Mutation trials on a nanobody against a PadR family protein

The target was the transcription regulator PadR N-terminal domain-containing protein from Bacillota.

Target sequence: MPKKQLDTLTEPMYYTLIALMTPKCGIEITEFVRDLTQGRVRLVPGTLYAILSKFESEALIDEVMLEGRKRIYQITEKGKVMLMEEHQRLETMLKEGEIGLKMQKGDSL

Starting nanobody (numbered sequentially, not by an antibody scheme): QLQLVESGGGLVQAGGSMRLSCAASRNIDEYSMGWHRQAPGKQRELVAKIFPDGPRYADSVKGRFTISRDNTKNTVYLQMNSLKVEDTAVYYCAADDSSRREYYWGQGTQVTVSS

Predicted complex (target, then binder):
């Protein structure tokens, strides 16, 4: 039985993993996600460090170096696979949802 | 607060083995313990780290290095086999609890691998 404890990603987890497609420290992750989502997703420090700890324990990211006091993380190959699978899942749900949303006559989408 | 003291470093010939130890000043049960190294002129890099479901290793050391811990002795070990000149570095013990933002380092121990 694999020890995988994540099947899907919460929204903060999804965007954190996206941010780590390139090496980043915690502040850079927060800024990247804020900018990408135009402020819709905010990563407060406690939430961010819990996510980073979980991702590291699941081998989805690695701490790759230390620049001064800043711990630098980056996505692993396993993390990239999970991210791609989650992206595909969301795309599928979007397409299926569009079908369901169109079943109500007169509704504006 | 948490103090880490490495020992066991020294000079070793390529192909040889060496075991590093890291003694912690108090209980380490709640920490993810690991080893990093820093060669001259390079940034400190992760070598190995223990998680609840097992250890993980940098690609450069997989199959050659083994990390282990003995929580009853508050000690972490790094067994290094098939050593290469490229493994020459100062090796640092680290204790990590990123959910509590606690991150502690030892003073380091020099490992020198001669050809």
């Amino acid at each position: 039985m694999p020890k995988k404890q994540l099947d899907t990603l919460t929204e903060p987890m999804y965007y954190t993993l996206i941010a780590l497609m390139t090496p980043k420290c915690g502040i850079e992750i927060t800024e990247f996600v804020r900018d990408l989502t135009q402020g819709r997703v905010r990563l407060v420090p406690g939430t961010l460090y819990a996510i980073l700890s979980k991702f590291e324990s699941e081998a989805l990211i690695d701490e790759v170096m230390l620049e001064g006091r800043k711990r630098i993380y980056q996505i692993t190959e396993k993390g990239k696979v999970m991210l791609m699978e989650e992206h595909q899942r969301l795309e599928t749900m979007l397409k299926e949802g569009e079908i369901g949303l169109k079943m109500q006559k007169g509704d504006s989408l | 607060q948490l103090q880490l003291v490495e020992s066991g470093g020294g000079l070793v010939q390529a192909g040889g083995s060496m075991r590093l130890s890291c003694a912690a000043s108090r209980n380490i049960d709640e920490y993810s313990m690991g080893w990093h190294r820093q060669a001259p002129g390079k940034q400190r890099e992760l070598v190995a780290k223990i998680f609840p479901d097992g250890p993980r290793y940098a690609d450069s050391v997989k199959g050659r290095f083994t990390i282990s811990r003995d929580n009853t002795k508050n000690t972490v070990y790094l067994q290094m086999n098939s050593l290469k000149v490229e493994d020459t570095a100062v090796y640092y013990c680290a204790a990590d609890d990123s959910s509590r933002r606690e991150y502690y380092w030892g003073q380091g121990t020099q490992v020198t691998v001669s050809s």

All structures and binding outcomes here came from a prediction model, and none was measured.

Trial 1. Binder Lys49 to Glu in CDR2, with Asp96 to Tyr in CDR3, gave lower predicted affinity than the starting design, which remained the template. Lys49 had formed salt bridges with target Glu56 and Glu63, and Asp96 with target Arg71, although each also sat near like charge. The variant could not be placed reliably on the target. Reversing one charge and removing the other probably broke these pairings, but their effects were not separated.

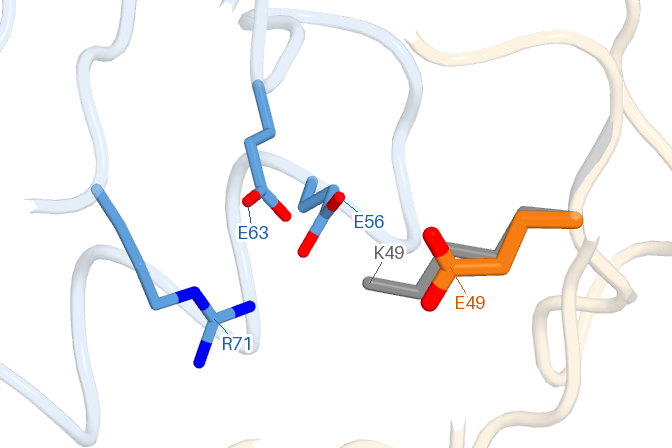
Lys49 to Glu on the template's pose, with the old side chain gray, the new one orange, and target Glu56, Glu63 and Arg71 blue. Throughout, dashed lines are the polar contacts of just the one model drawn; only those that persist from model to model count as bonds in the text.

Trial 2. Met33 to Val in CDR1 and Asp53 to Lys in CDR2 raised predicted affinity, and this variant became the template. Neither residue at binder position 33 made a consistent contact. Asp53 had only grazed target Lys3 and Ser57, whereas Lys53 formed a salt bridge with target Glu58. Elsewhere, binder Leu46 gained packing against target Glu63, and binder Arg56 a salt bridge with target Asp62. A positive charge plausibly suited this acidic surface, though Val33 may have contributed indirectly.

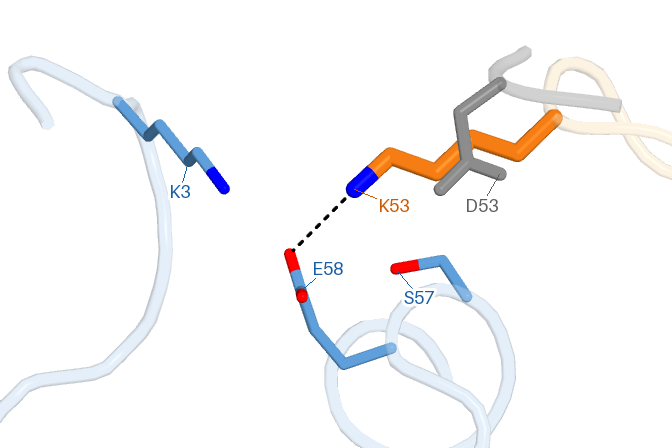
Asp53 to Lys, with target Lys3, Ser57 and Glu58.

Trial 3. Asp96 to Glu and Tyr103 to Ser, both in CDR3, were expected to hurt binding badly. Asp96 had paired with target Arg71, while Tyr103 had packed against and hydrogen bonded to target Glu63 and Arg71. No dependable complex emerged. Glutamate kept the charge but lengthened the side chain, and serine kept a hydroxyl without the ring or its reach, so either could have spoiled the fit.

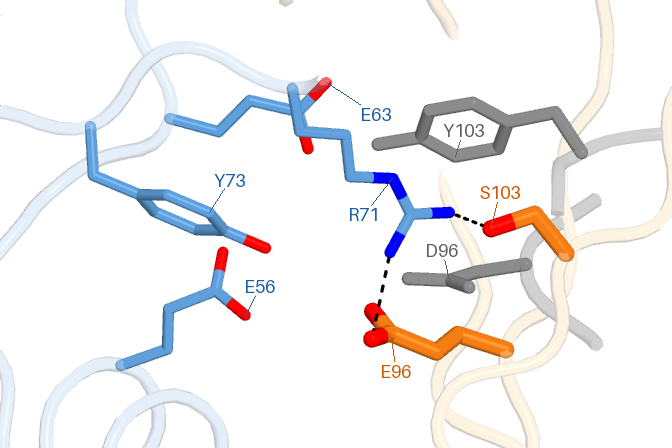
Asp96 to Glu and Tyr103 to Ser, with target Glu56, Glu63, Arg71 and Tyr73.

Trial 4. With Tyr103 to Lys alone, predicted affinity was far lower. The tyrosine had rested against target Glu63 and Arg71, and without it the binder's placement was uncertain. Lysine might have paired with the glutamate, but it offered no flat packing surface and could have been repelled by the arginine.

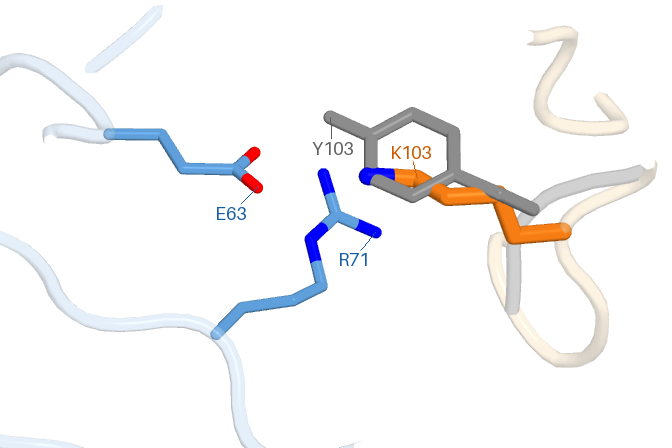
Tyr103 to Lys on the template's pose, with target Glu63 and Arg71.

Trial 5. Binder Arg56 to Tyr, in CDR2, sharply lowered predicted affinity. The arginine had lain against target Ala59 and formed a salt bridge with target Asp62. The variant had no well-defined binding position, suggesting that a large neutral ring could not replace the long, charged side chain.

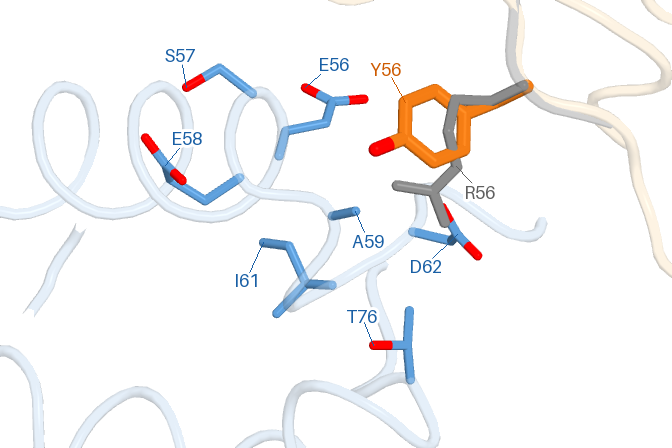
Arg56 to Tyr on the template's pose, with target residues including Ser57, Ala59 and Asp62.

Trial 6. Predicted affinity was also far lower for Arg56 to Asn combined with Arg101 to Tyr in CDR3. Binder Asn56 hydrogen bonded to the backbone of target Glu56 but lost the contacts with target Ala59 and Asp62. Tyr101 kept the packing against target Tyr49 and added target Arg71, while binder Lys49 and Phe51 gained packing against target Glu56 and Ser57, respectively. The lost salt bridge may have outweighed these gains, although Tyr101 was not tested alone.

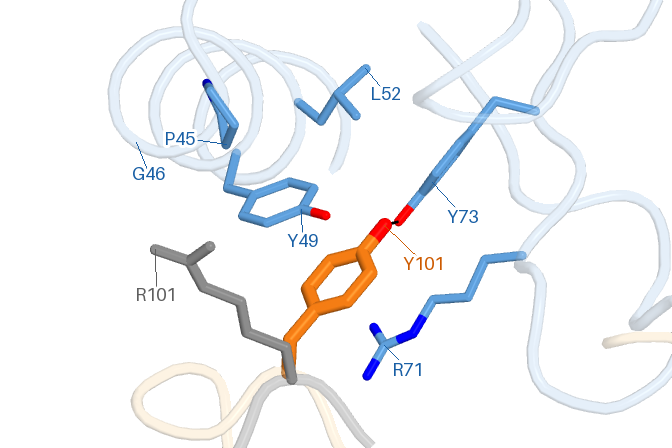
Arg101 to Tyr, with target residues including Tyr49, Leu52 and Arg71.

Trial 7. Ser98 to Arg, in CDR3, left predicted affinity about the same and was not kept. The serine had only brushed target Tyr49, and the arginine only brushed target Ser53. The added charge found no salt-bridge partner in this template.

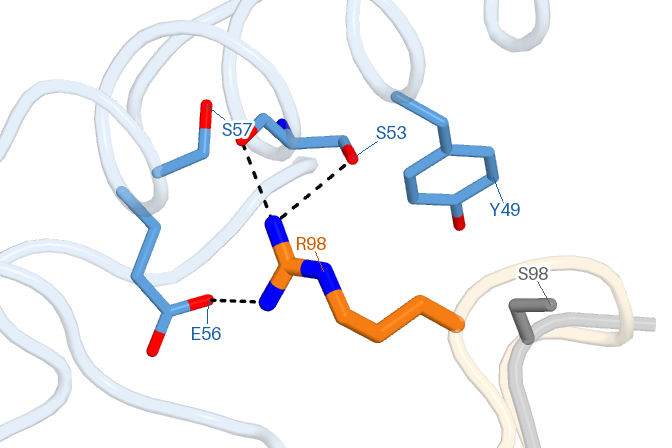
Ser98 to Arg, with target Tyr49, Ser53, Glu56 and Ser57.

Trial 8. Phe51 to Pro in CDR2, together with Ser98 to Thr, was expected to hurt greatly. Phe51 had leaned on target Glu56, whereas Ser98 had hardly touched the target. The variant could not be positioned with confidence. Proline seemed the likelier cause, since it removed the aromatic ring and constrained the backbone, but neither mutation was isolated.

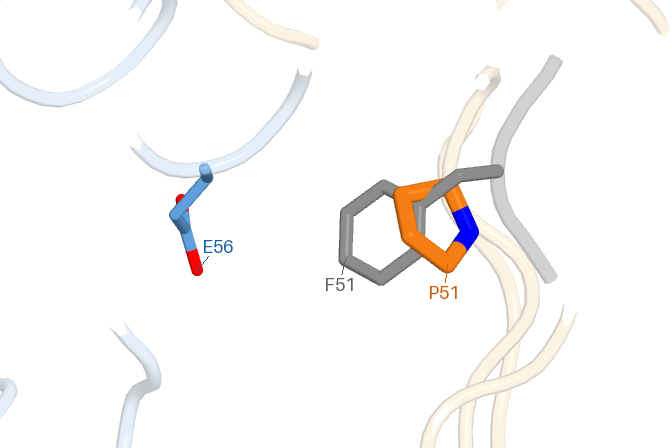
Phe51 to Pro, with target Glu56.

Trial 9. Binder Lys49 to Arg lowered predicted affinity. In this template, the lysine formed a salt bridge with target Glu56 and lay near the like charge of target Arg71. Arginine kept both features and added a salt bridge with target Glu63, so the contacts did not explain the decline.

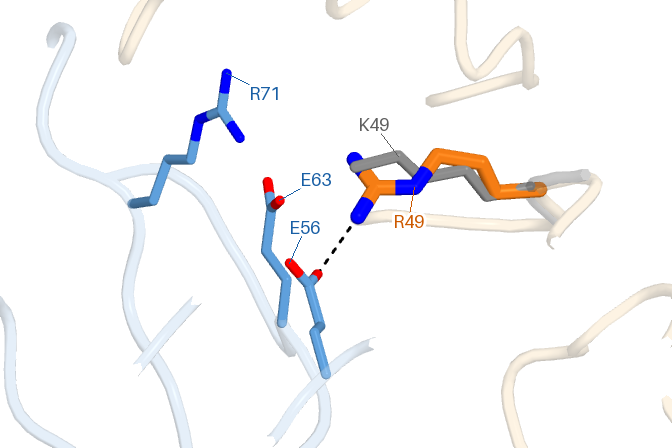
Lys49 to Arg, with target Glu56, Glu63 and Arg71.

Trial 10. Asp96 to Asn gave much lower predicted affinity. Aspartate had formed a salt bridge with target Arg71, and its neutral counterpart yielded no reliable complex. Because the two side chains are nearly the same size, the result pointed to the negative charge as the important feature.

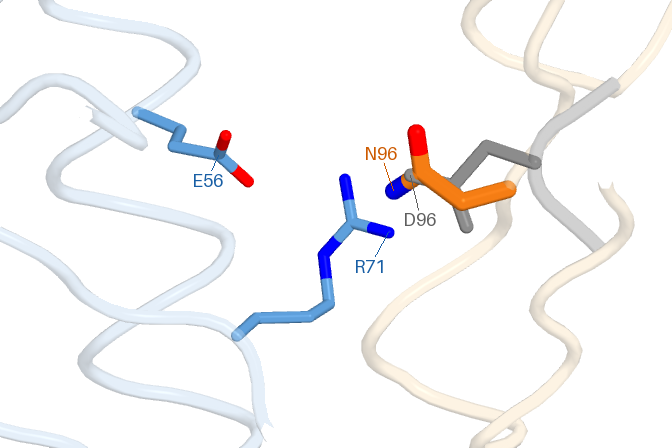
Asp96 to Asn, with target Glu56 and Arg71.

Trial 11. After Ser98 to Tyr, predicted affinity was essentially unchanged, and the template kept its serine. A glancing contact with target Tyr49 gave way to packing against target Ser53. Extra contact from a bulky neutral ring was apparently not enough to matter here.

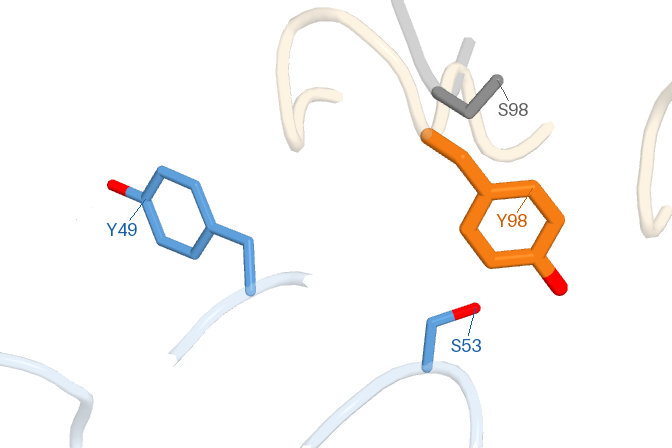
Ser98 to Tyr, with target Tyr49 and Ser53.

Trial 12. Lys49 to Asn with Ser98 to Met was expected to hurt severely. Lys49 had paired with target Glu56, Ser98 had made little contact, and the variant's binding position was unresolved. Since position 98 had tolerated two large side chains, losing the lysine's charge and reach was the more plausible cause.

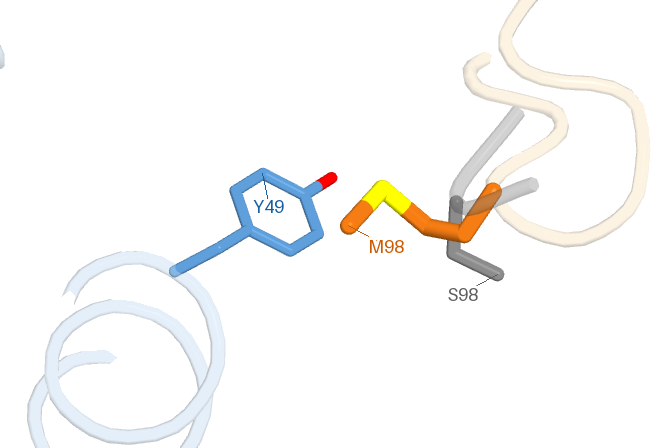
Ser98 to Met on the template's pose, with target Tyr49.

Trial 13. Phe51 to Tyr and Arg56 to Leu together made predicted affinity far lower. Phe51 had packed against target Glu56, and binder Arg56 had engaged target Ala59 and Asp62. No convincing arrangement was found for the variant. Leucine could not supply the salt bridge, consistent with the earlier losses at this position, though the new hydroxyl on Tyr51 may also have mattered.

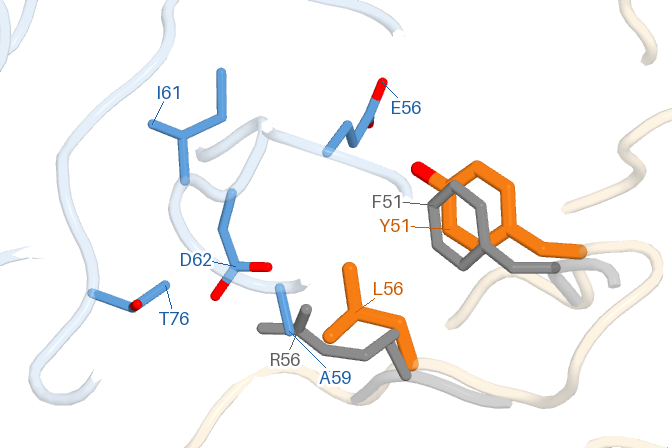
Phe51 to Tyr and Arg56 to Leu on the template's pose, with target residues including Glu56, Ala59 and Asp62.

Trial 14. Ser32 to Pro, in CDR1, was expected to help, and it joined Val33 and Lys53 in the template. Neither serine nor proline touched the target consistently, but binder framework residues His36 and Glu45 gained packing against target Leu66 and Met65, respectively. The benefit was presumably indirect, perhaps from proline restricting the loop to a favorable shape.

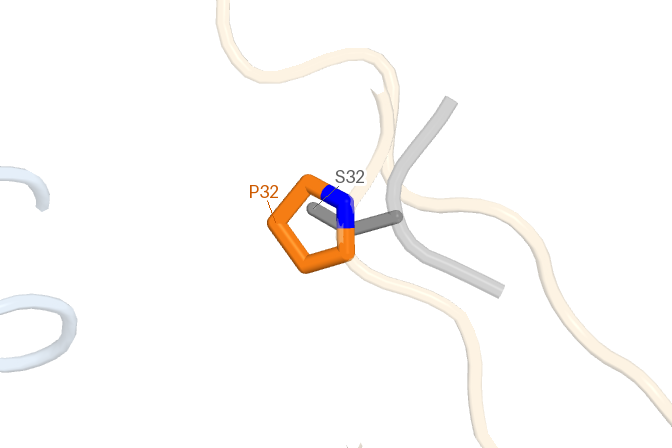
Ser32 to Pro, with no target residue near enough to be drawn.

Trial 15. Lys49 to Arg combined with Lys53 to Leu produced a large drop in predicted affinity. Arg49 again bridged to target Glu63 as well as Glu56, now without target Arg71 close by. Leu53 lost the salt bridge with target Glu58 and only skimmed target Ser57. The binder shifted, losing the contacts of His36 with target Glu63 and Leu66, and of Glu45 with target Met65. Arg49 alone had cost less in the earlier template, so removing the Lys53 charge probably added to the damage.

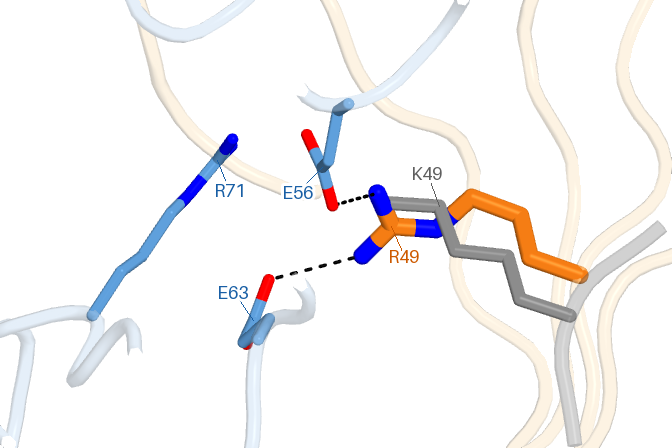
Lys49 to Arg, with target Glu56, Glu63 and Arg71.

Trial 16. For Arg101 to Met with Tyr103 to Pro, predicted affinity was far below the template's. Arg101 had rested on target Tyr49, and Tyr103 had hydrogen bonded to target Glu63 while packing against it and target Arg71. The modelled complex was too uncertain to assign new contacts. Losing the tyrosine could have sufficed, as in trial 4, so methionine's effect remained unknown.

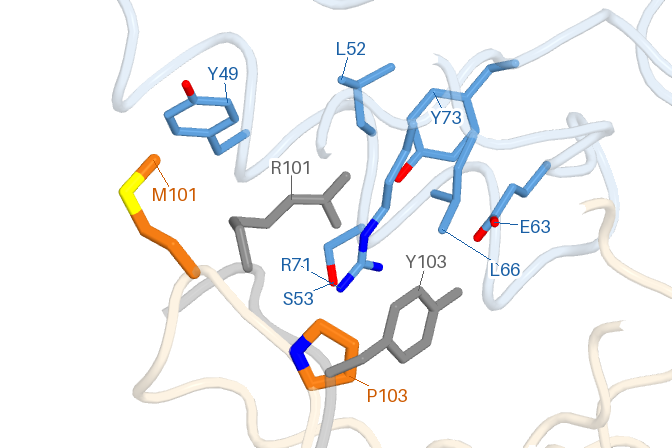
Arg101 to Met and Tyr103 to Pro on the template's pose, with target residues including Tyr49, Glu63 and Arg71.

Trial 17. Ser98 to Arg with Arg101 to Lys gave higher predicted affinity, and both entered the template. Where Ser98 had made no lasting contact, Arg98 packed against target Tyr49 and Ser53, formed a salt bridge with target Glu56 and hydrogen bonded to target Ser57. Lys101 preserved the packing against target Tyr49. Arg98 had made little difference in trial 7, so its value seemed to depend on context. The smaller Lys101, or the Pro32 acquired since, may have let it settle against the target helix.

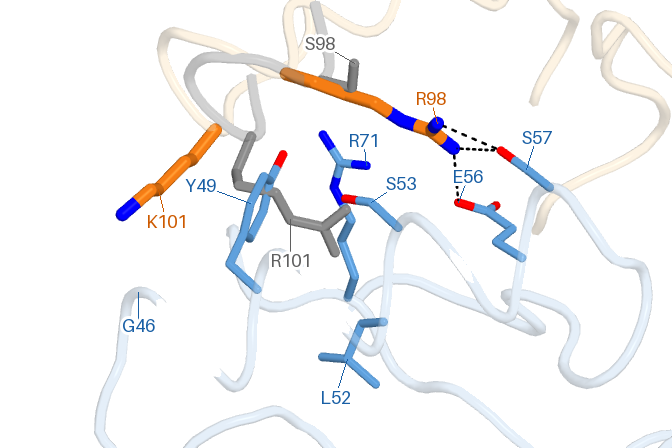
Ser98 to Arg and Arg101 to Lys, with target residues including Tyr49, Ser53, Glu56 and Ser57.

Trial 18. Arg56 to Phe, with Glu102 to Asp in CDR3, was expected to hurt substantially, and the template was retained. Binder Arg56 had contacted target Ala59 and Asp62, while Glu102 had scarcely reached target Arg69 and Arg71. The variant had no trustworthy placement. Loss of the arginine's salt bridge was again the likelier explanation, though Asp102 was not tested separately.

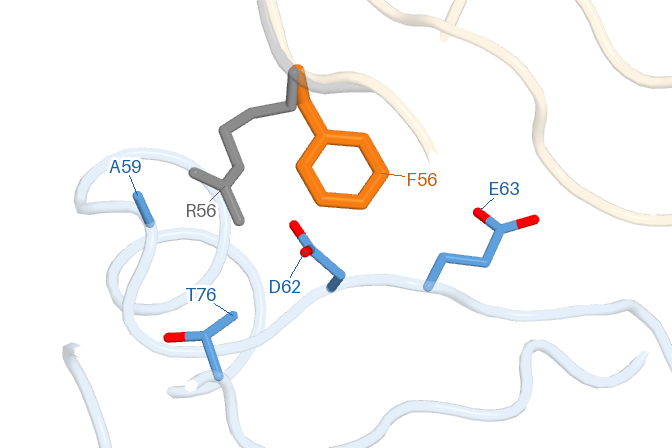
Arg56 to Phe on the template's pose, with target Ala59, Asp62, Glu63 and Thr76.

The best design was the template from trial 17, carrying Ser32 to Pro, Met33 to Val, Asp53 to Lys, Ser98 to Arg and Arg101 to Lys. Its predicted affinity was far higher than the starting design's, and its interface was modelled with confidence.

Final sequence: QLQLVESGGGLVQAGGSMRLSCAASRNIDEYPVGWHRQAPGKQRELVAKIFPKGPRYADSVKGRFTISRDNTKNTVYLQMNSLKVEDTAVYYCAADDRSRKEYYWGQGTQVTVSS

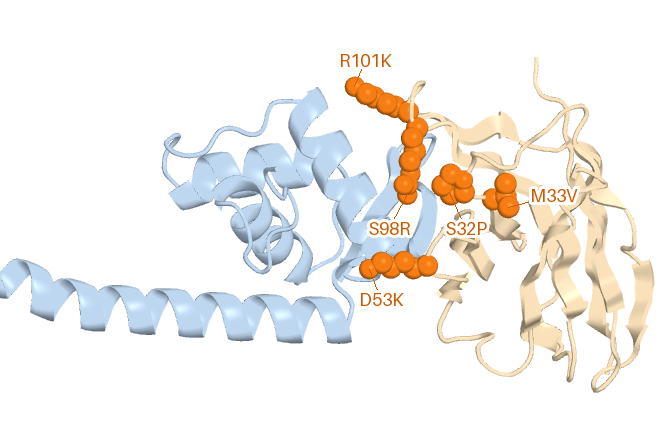
The final complex, with the target pale blue, the binder pale orange and the side chains that differ from the start as orange spheres.

Overall, the predictions favored long, positive binder side chains facing the target's acidic residues: Lys49 and Arg98 at target Glu56, Lys53 at target Glu58, and Arg56 at target Asp62. Arg98 was part of a gain only alongside Pro32 and Lys101. Target Arg71 called for a negative partner, supplied by binder Asp96, with the ring and hydroxyl of binder Tyr103 engaging the patch formed by target Arg71 and Glu63.

Packing completed the preferred interface, with the aromatic binder Phe51 against target Glu56 and Ser57, and the long chain of binder Lys101 against target Tyr49. Binder framework residues His36, Gln43, Arg44, Leu46 and Trp105 lined the target strand from Glu63 to Leu66, with backbone hydrogen bonds from Arg44 and Leu46, although none of them was varied. Away from direct contact, proline was favored at binder position 32.

The predictions argued against replacing binder Arg56 or Tyr103, neutralizing Asp96, or exchanging Lys49 even for arginine. On the weaker evidence of paired mutations, they also disfavored proline at binder position 51 and loss of the positive charge at binder positions 49 and 53.